The surface that the binder covers on this target, an SCP2 domain-containing protein from Actinomycetes, is a largely helical patch rich in methionine and other hydrophobic side chains. Polar loops and a few lysines line its edges. The binder is a 63-residue minibinder that lays two helices against this patch. Every structure and every effect on binding described here is computed, and none has been measured.

Target sequence: MADTDPIAALGSADPKKLGRDEFVALLEQASELAASGAEVDLSSLEPQQFARLISRASDEQLKAVTARPELAERIFDELFRRMGEHYRPDRAKNTEAVVRWRINLNGSLKDGDSGDDSGVLRYECVLSEGTCTVHKSQEREPRVTVMIGPVEMLKLASNNASAPMLFMTGKLKVAGDVGFAAGLTKLFQIPQA

Starting binder sequence: MLTEEEREMKEKFDRFEKAFDLYIEKLKNGEELTEEILEELRLFRENPDEYEEWYEKYYGDNQ

Here is the predicted structure of the unmutated complex.
Amino acid sequence: MADTDPIAALGSADPKKLGRDEFVALLEQASELAASGAEVDLSSLEPQQFARLISRASDEQLKAVTARPELAERIFDELFRRMGEHYRPDRAKNTEAVVRWRINLNGSLKDGDSGDDSGVLRYECVLSEGTCTVHKSQEREPRVTVMIGPVEMLKLASNNASAPMLFMTGKLKVAGDVGFAAGLTKLFQIPQA
Amino acid sequence: MLTEEEREMKEKFDRFEKAFDLYIEKLKNGEELTEEILEELRLFRENPDEYEEWYEKYYGDNQ
Repeated sequence: MADTDPIAALGSADPKKLGRDEFVALLEQASELAASGAEVDLSSLEPQQFARLISRASDEQLKAVTARPELAERIFDELFRRMGEHYRPDRAKNTEAVVRWRINLNGSLKDGDSGDDSGVLRYECVLSEGTCTVHKSQEREPRVTVMIGPVEMLKLASNNASAPMLFMTGKLKVAGDVGFAAGLTKLFQIPQA
Repeated sequence: MLTEEEREMKEKFDRFEKAFDLYIEKLKNGEELTEEILEELRLFRENPDEYEEWYEKYYGDNQ
């Protein structure tokens, strides 16, 4: 019997040696096993392995993965779960805030949120008492809402894009407390490749 | 270790990020932007690809 760890297998893969469909299949297999909660050890993929994977993936590969809404949701569910785990309580012990994230899968990033947006993944990160708890419900009043495209979010979360640069180019938008949003990356330790 | 050329690019990127932080602070306070801030933001807007390429190289390869 082999203990297959799809997160570890994903960490050893080199996207530059994969075609677009092979990359999508790799991520779909890994994301389905991680979401199932079976015998997969989700802690085996180190954060640097994720950052390296994204940094070596082409934009075409990342777009292909995120163009599948069910796959994208599984990937971002895992991403936000890990962001909560890598929250830096030593820098955030007095921070009490709700950060709402909106990932616009349809590739159009509108000014502010308007109406019912199909193709938008939603996450709330509740920062309280030195922890970050992630919810998919939209029940809390956010201090800030961050709106971003899926490829850009993958790059931001893996330290392969700069939040200031995304903001200045309109690829990341913020509603609410912009000053608080500017410090968000300091509250989360995102490993470098 | 960074080469001298890489160090110069890092300094350019760091000036942009510092200027961006000050830009945000001034917006929060309702203050006018300084010429130094405007110049750094203008330099970024004139060639954002240069900054993005350096950022990806520095964080993707510089271990």

At the outset, the binder's first helix sets Phe13, Phe16 and Phe20 against a stretch of target made up of Pro164, Met165, Phe167 and Met168. The second helix approaches the same methionines with Leu41, Phe44, Arg45 and Glu52, while its Tyr55 lies along the target loop from Asn159 to Ser162. Each candidate is built on the baseline, meaning the best design so far, and is compared with it. Changes always refer to the binder.

The first candidate carries p.Pro48Ser, in the second helix, where the proline has no lasting contact with the target. Were the binder to take on this change, the predicted result would be an improvement in binding. Ser48 only grazes target Thr169, but elsewhere binder Phe13 gains contact with target Ser162, and binder Glu56 forms a salt bridge with target Lys155. Proline restricts the backbone, so replacing it may let the helix settle differently. This candidate becomes the baseline.

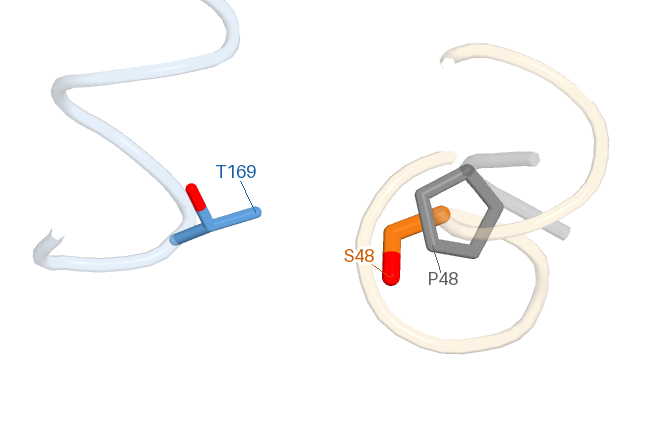
The change p.Pro48Ser beside target Thr169, with the old side chain in gray, the new one in orange and target residues in blue. The close-ups each come from a single predicted structure, whose polar contacts are dashed; the text goes by what most predictions agree on, which may be fewer bonds.

Next come p.Phe16Val and p.Phe20Leu, in the first helix. Both rings rest on target Pro164 and Met168, with Phe16 also reaching Met165 and Phe20 reaching Phe167. In silico, the pair should sharply lower affinity for the target. No reliable bound arrangement emerges. Valine and leucine are still hydrophobic, but they probably cannot fill the space of the rings, and we cannot tell which loss matters more. The baseline stands.

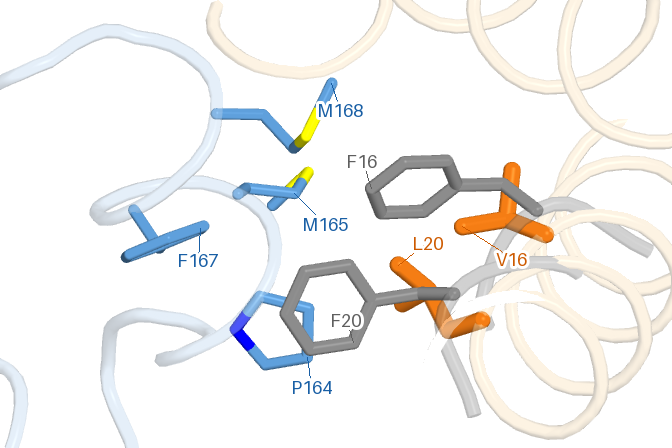
The changes p.Phe16Val and p.Phe20Leu, laid onto the earlier pose, with target Pro164, Met165, Phe167 and Met168.

Now consider p.Gln63Lys, at the binder's last residue, which has no regular partner on the target. The predicted effect on binding is essentially none. Lysine finds no partner either, as one might expect of a loose chain end, and the change is not kept.

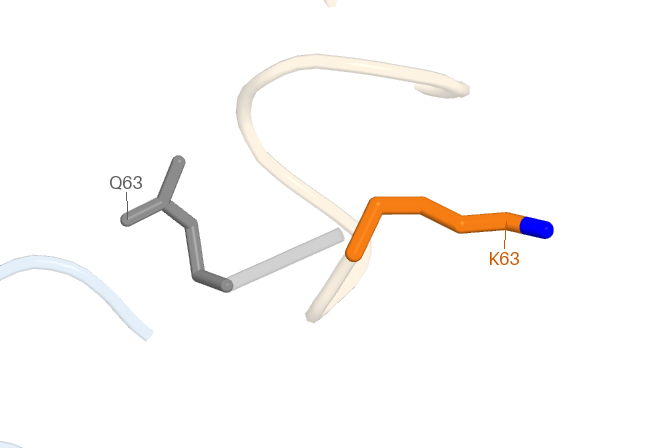
The change p.Gln63Lys, with the old binder laid onto the new pose and no target residue near enough to draw.

The change p.Tyr51Trp enlarges a ring in the second helix that just brushes target Met165. In the event of this substitution, predicted affinity will probably decrease. The complex can no longer be modelled with confidence. The bulkier indole may not fit between the binder's helices and the methionine, though that is an inference. Tyr51 stays.

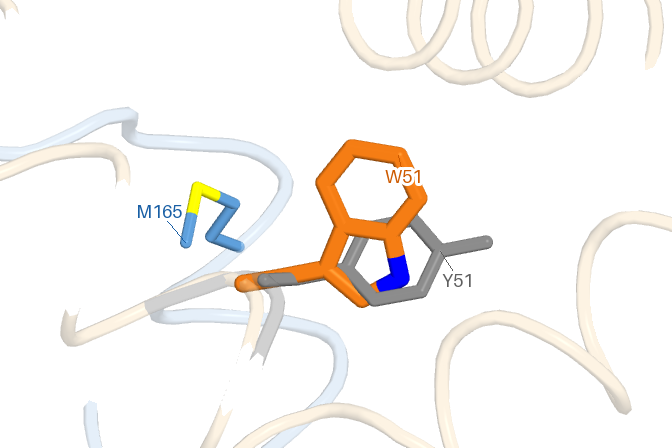
The change p.Tyr51Trp beside target Met165.

In the same helix, p.Glu52Gly removes a side chain that lies against target Met165 and forms a salt bridge with target Lys171. If I had to sum up the prediction in a word, it would be worse, and by a wide margin. The candidate has no dependable position on the target. Glycine offers neither packing nor charge and also tends to destabilize helices, so all of these may contribute. Glu52 is retained.

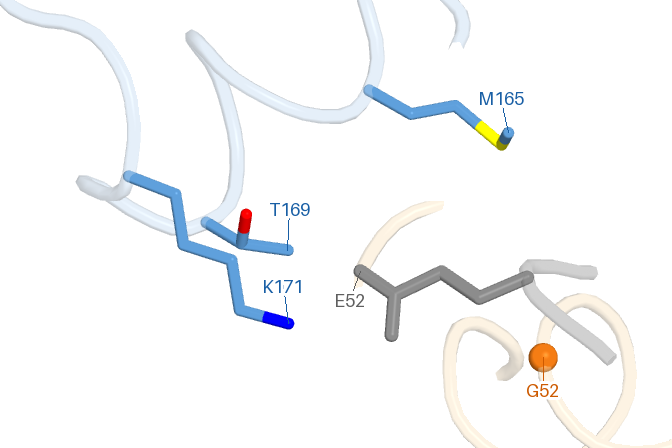
The change p.Glu52Gly, laid onto the earlier pose, with target Met165, Thr169 and Lys171.

The next candidate combines p.Asp14Glu and p.Lys28Ser in the first helix. Asp14 does not engage the target, whereas Lys28 leans on target Gly179. Were the binder to adopt both, the expected result would be better binding. Glu14 remains out of contact, Ser28 touches Gly179 lightly, and binder Ile24 now meets target Val178. A shorter residue at 28 may let this end of the helix approach more closely, and glutamate suits a helix better than aspartate does. We cannot divide the credit, and both enter the baseline.

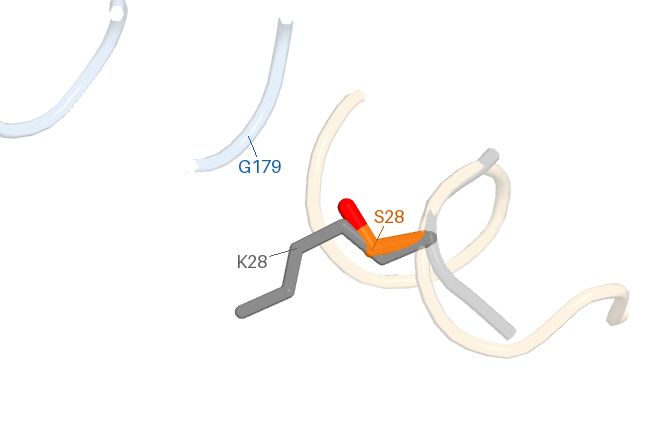
The change p.Lys28Ser beside target Gly179.

Take p.Thr34Ser, p.Phe44Met and p.Glu56Gln together. Thr34 sits in the loop between the helices, without steady target contact. In the second helix, Phe44 covers target Met165, Met168 and Thr169, and Glu56 pairs with target Lys155. In silico, this set should greatly lower affinity. No trustworthy complex is obtained. Glutamine lacks the charge for the salt bridge, which is one plausible cause, but the altered packing at 44 or the altered loop could also matter. None is carried forward.

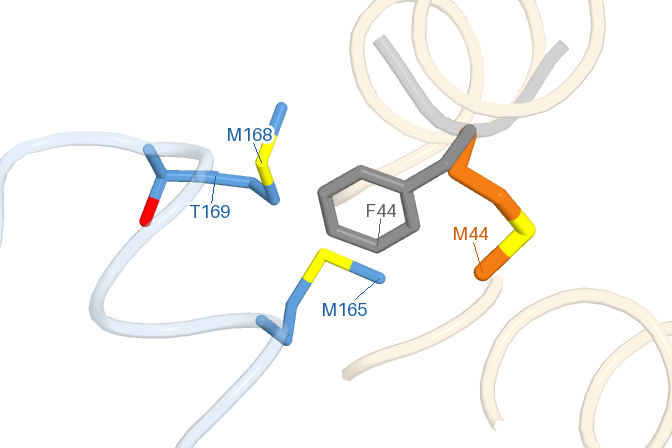
The change p.Phe44Met with target Met165, Met168 and Thr169.

Another set joins p.Ile24Val, p.Leu41Tyr and p.Ser48Gln across both helices. Ile24 contacts target Val178 and Ala182, Leu41 contacts Met168, and Ser48 skims Thr169. For binding to the target, the computed verdict is strongly unfavorable. Where the binder would sit becomes uncertain. Valine shortens a hydrophobic contact while tyrosine and glutamine add bulk, so a gap, crowding or both could be responsible. We keep the baseline.

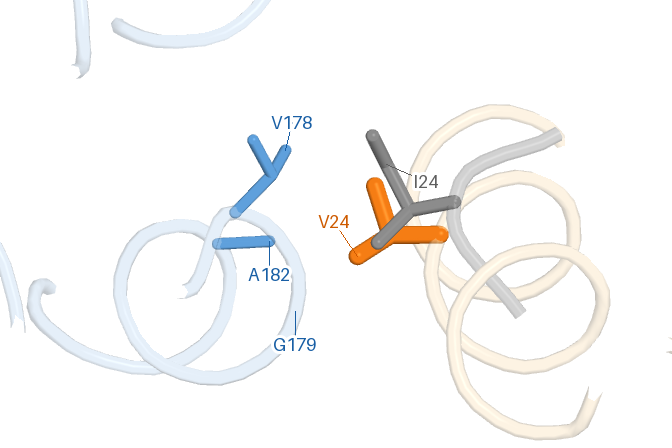
The change p.Ile24Val with target Val178, Gly179 and Ala182.

With p.Arg45Leu we alter a second-helix residue that lies against target Met168. In the event of this change, modelled affinity will probably increase. Leu45 keeps the Met168 contact, and binder Tyr51 settles more fully onto target Met165, although binder Phe13 loses target Ser162. Leucine plausibly suits a methionine neighbor because it supplies hydrocarbon surface without bringing a charge to a greasy patch. Leu45 joins the baseline.

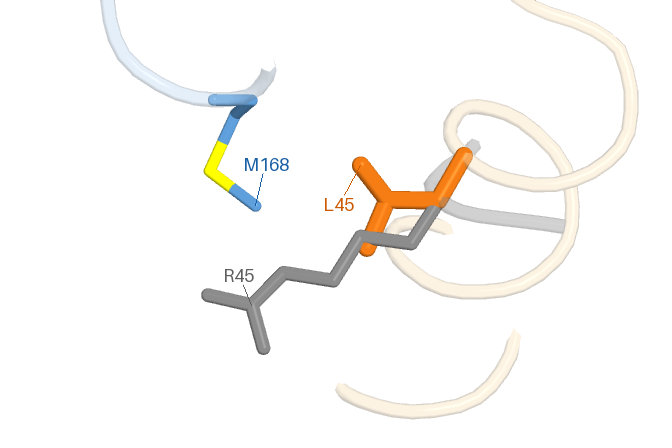
The change p.Arg45Leu beside target Met168.

Staying in the second helix, we have p.Phe44Ala, p.Glu53Arg and p.Trp54Phe. Phe44 spans target Met165, Met168 and Thr169, while the other two hold no steady contacts. Summed up in a word, the predicted binding is better. Ala44 makes only glancing contact with Met165, and Arg53 and Phe54 make no lasting contact. Binder Tyr55 gains packing against target Asn159 and gives up Met165. These contacts do not explain the gain, but they show that the ring at 44 is dispensable in this setting. All three changes are kept.

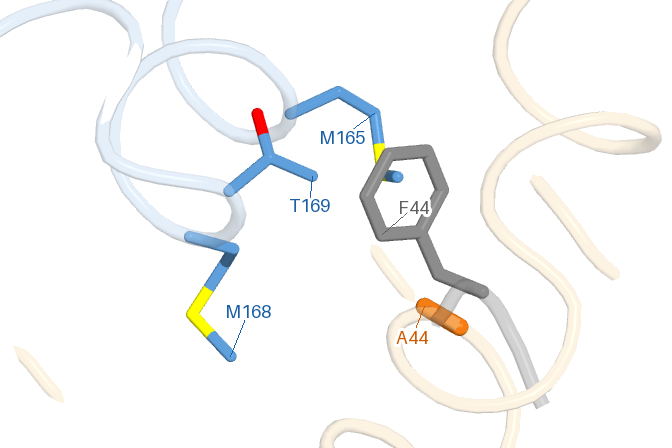
The change p.Phe44Ala with target Met165, Met168 and Thr169.

The following candidate pairs p.Ala44Lys with p.Tyr59Ala. Ala44 is at the fringe of target Met165, and Tyr59, in the binder's tail, lightly touches target Asn159. Were the binder to take on these changes, the predicted result would be a large loss of binding. A convincing placement is not found. Lysine would put a charge near the target's methionines, which seems a poor match, although the alanine at 59 may share the blame. Neither is adopted.

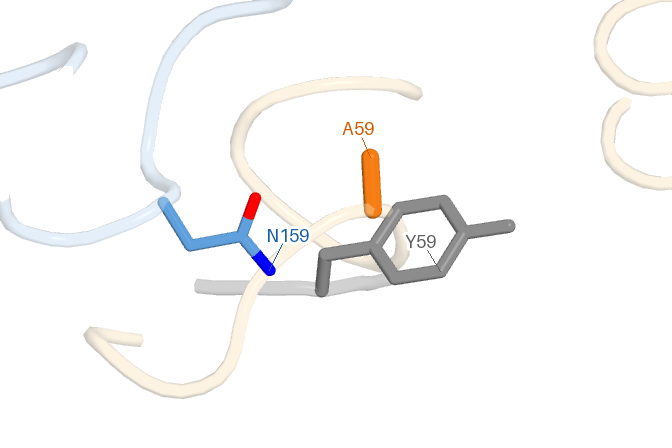
The change p.Tyr59Ala, laid onto the earlier pose, beside target Asn159.

Now take p.Phe13Leu, p.Ile24Met and p.Tyr55Asn. In this baseline, Phe13 touches target Ser162 and Met165, and Ile24 touches Val178 and Ala182. Tyr55 hydrogen-bonds to target Asn159 and runs along the loop through Ser162. In silico, the combination should lower affinity severely. The model cannot settle on a complex. Losing both rings probably strips packing from around the target loop, though no single change is isolated. The baseline is unchanged.

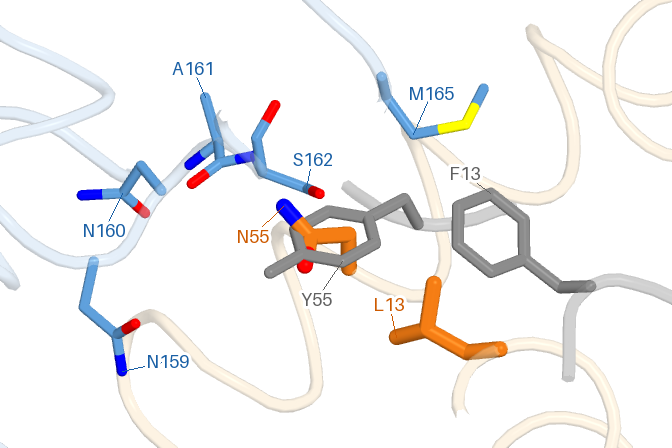
The changes p.Tyr55Asn and p.Phe13Leu with target Asn159, Asn160, Ala161, Ser162 and Met165.

The changes p.Phe16Ile and p.Tyr55Phe affect one residue in each helix. Phe16 lies over target Pro164, Met165 and Met168, and Tyr55 holds the Asn159 loop. The computed effect on binding is heavily unfavorable. Again the binder has no well-defined seat. Phenylalanine keeps the ring at 55 but lacks the hydrogen-bonding hydroxyl, and isoleucine, like valine earlier, cannot reproduce a flat aromatic face at 16. Either could account for the result, and both are discarded.

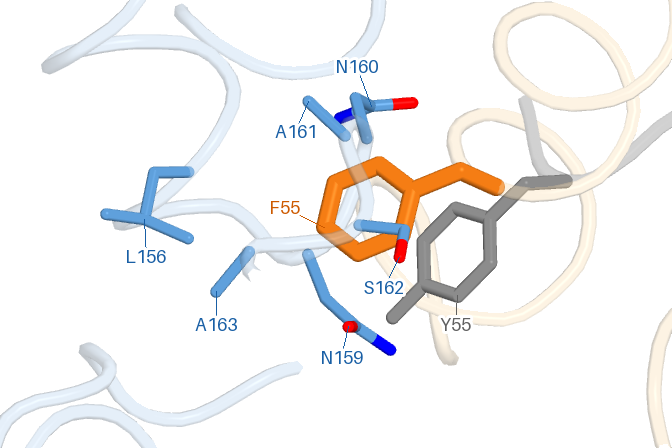
The change p.Tyr55Phe, laid onto the earlier pose, with target Leu156 and Asn159 through Ala163.

Consider next p.Lys26Tyr and p.Tyr59Pro. Lys26, in the first helix, has no consistent target contact, and Tyr59 only brushes target Asn159. In the event of both changes, predicted affinity will probably increase. Tyr26 stays off the target, while Pro59 rests against Asn159. Binder Tyr23 also gains target Met168, and binder Leu27 gains target Phe167. Proline may steer the tail toward the target, and tyrosine may adjust the first helix, but their effects are not separated. This candidate is the new baseline.

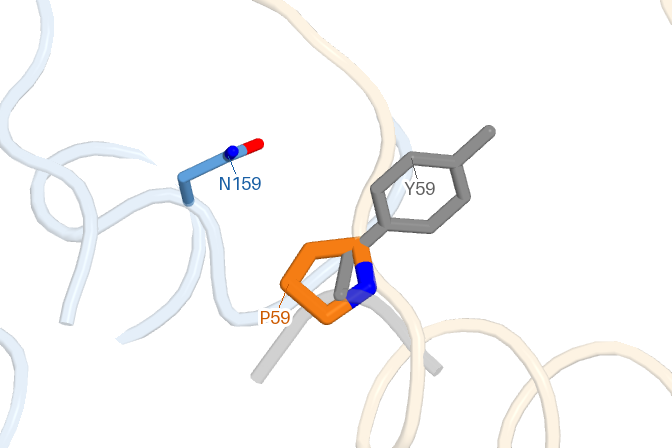
The change p.Tyr59Pro beside target Asn159.

The change p.Ser48Leu replaces a small second-helix residue that grazes target Met165 and Thr169. If I had to sum up its computed effect briefly, it would be much worse. No credible docking remains. Proline is accommodated here and serine is preferred, while both candidates with longer side chains fare badly, so room is probably limited. Ser48 stays.

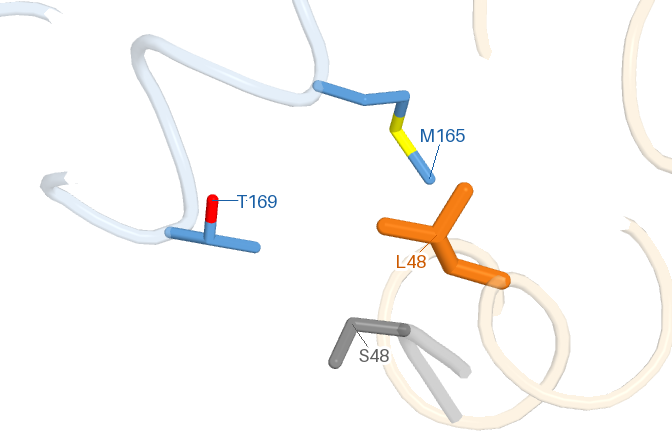
The change p.Ser48Leu with target Met165 and Thr169.

The best design overall is therefore the one that introduces p.Lys26Tyr and p.Tyr59Pro, on top of p.Asp14Glu, p.Lys28Ser, p.Phe44Ala, p.Arg45Leu, p.Pro48Ser, p.Glu53Arg and p.Trp54Phe. It is predicted to bind far better than the starting design, with a confidently modelled interface.

Final binder sequence: MLTEEEREMKEKFERFEKAFDLYIEYLSNGEELTEEILEELRLALENSDEYERFYEKYPGDNQ

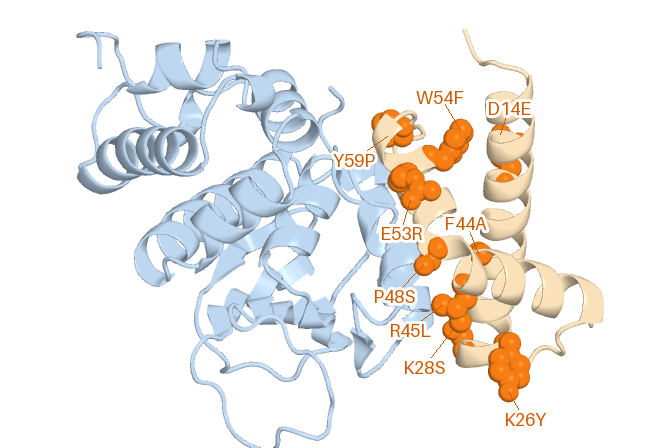
The whole final complex, with the target in pale blue, the binder in pale orange and side chains that differ from the start as orange spheres.

What does this target want from a binder? The predictions favor a hydrophobic cover over target Pro164, Met165, Phe167 and Met168. Binder Phe13, Phe16 and Phe20 supply its aromatic center, supported by Tyr23, Leu27, Leu41, Leu45 and Tyr51, while Ile24 extends it to target Ala182. Small residues do well at binder positions 28, 44 and 48, with Ser28 hydrogen-bonding to the backbone of target Gly179.

Around the rim, the predictions favor acidic residues at binder positions 52 and 56, facing target Lys171 and Lys155, and tyrosine at 55 against the Asn159 loop. In the binder's tail, Pro59 and the backbone of Gly60 also engage target Asn159, and Asn62 hydrogen-bonds to the backbone of target Thr185 and Phe188.

The clearest things to avoid, each tested alone, are leucine at 48, tryptophan at 51 and glycine at 52. The predictions also argue against shrinking the central phenylalanines, removing the hydroxyl at 55, neutralizing 56 or placing lysine at 44, though that evidence comes only from combined changes.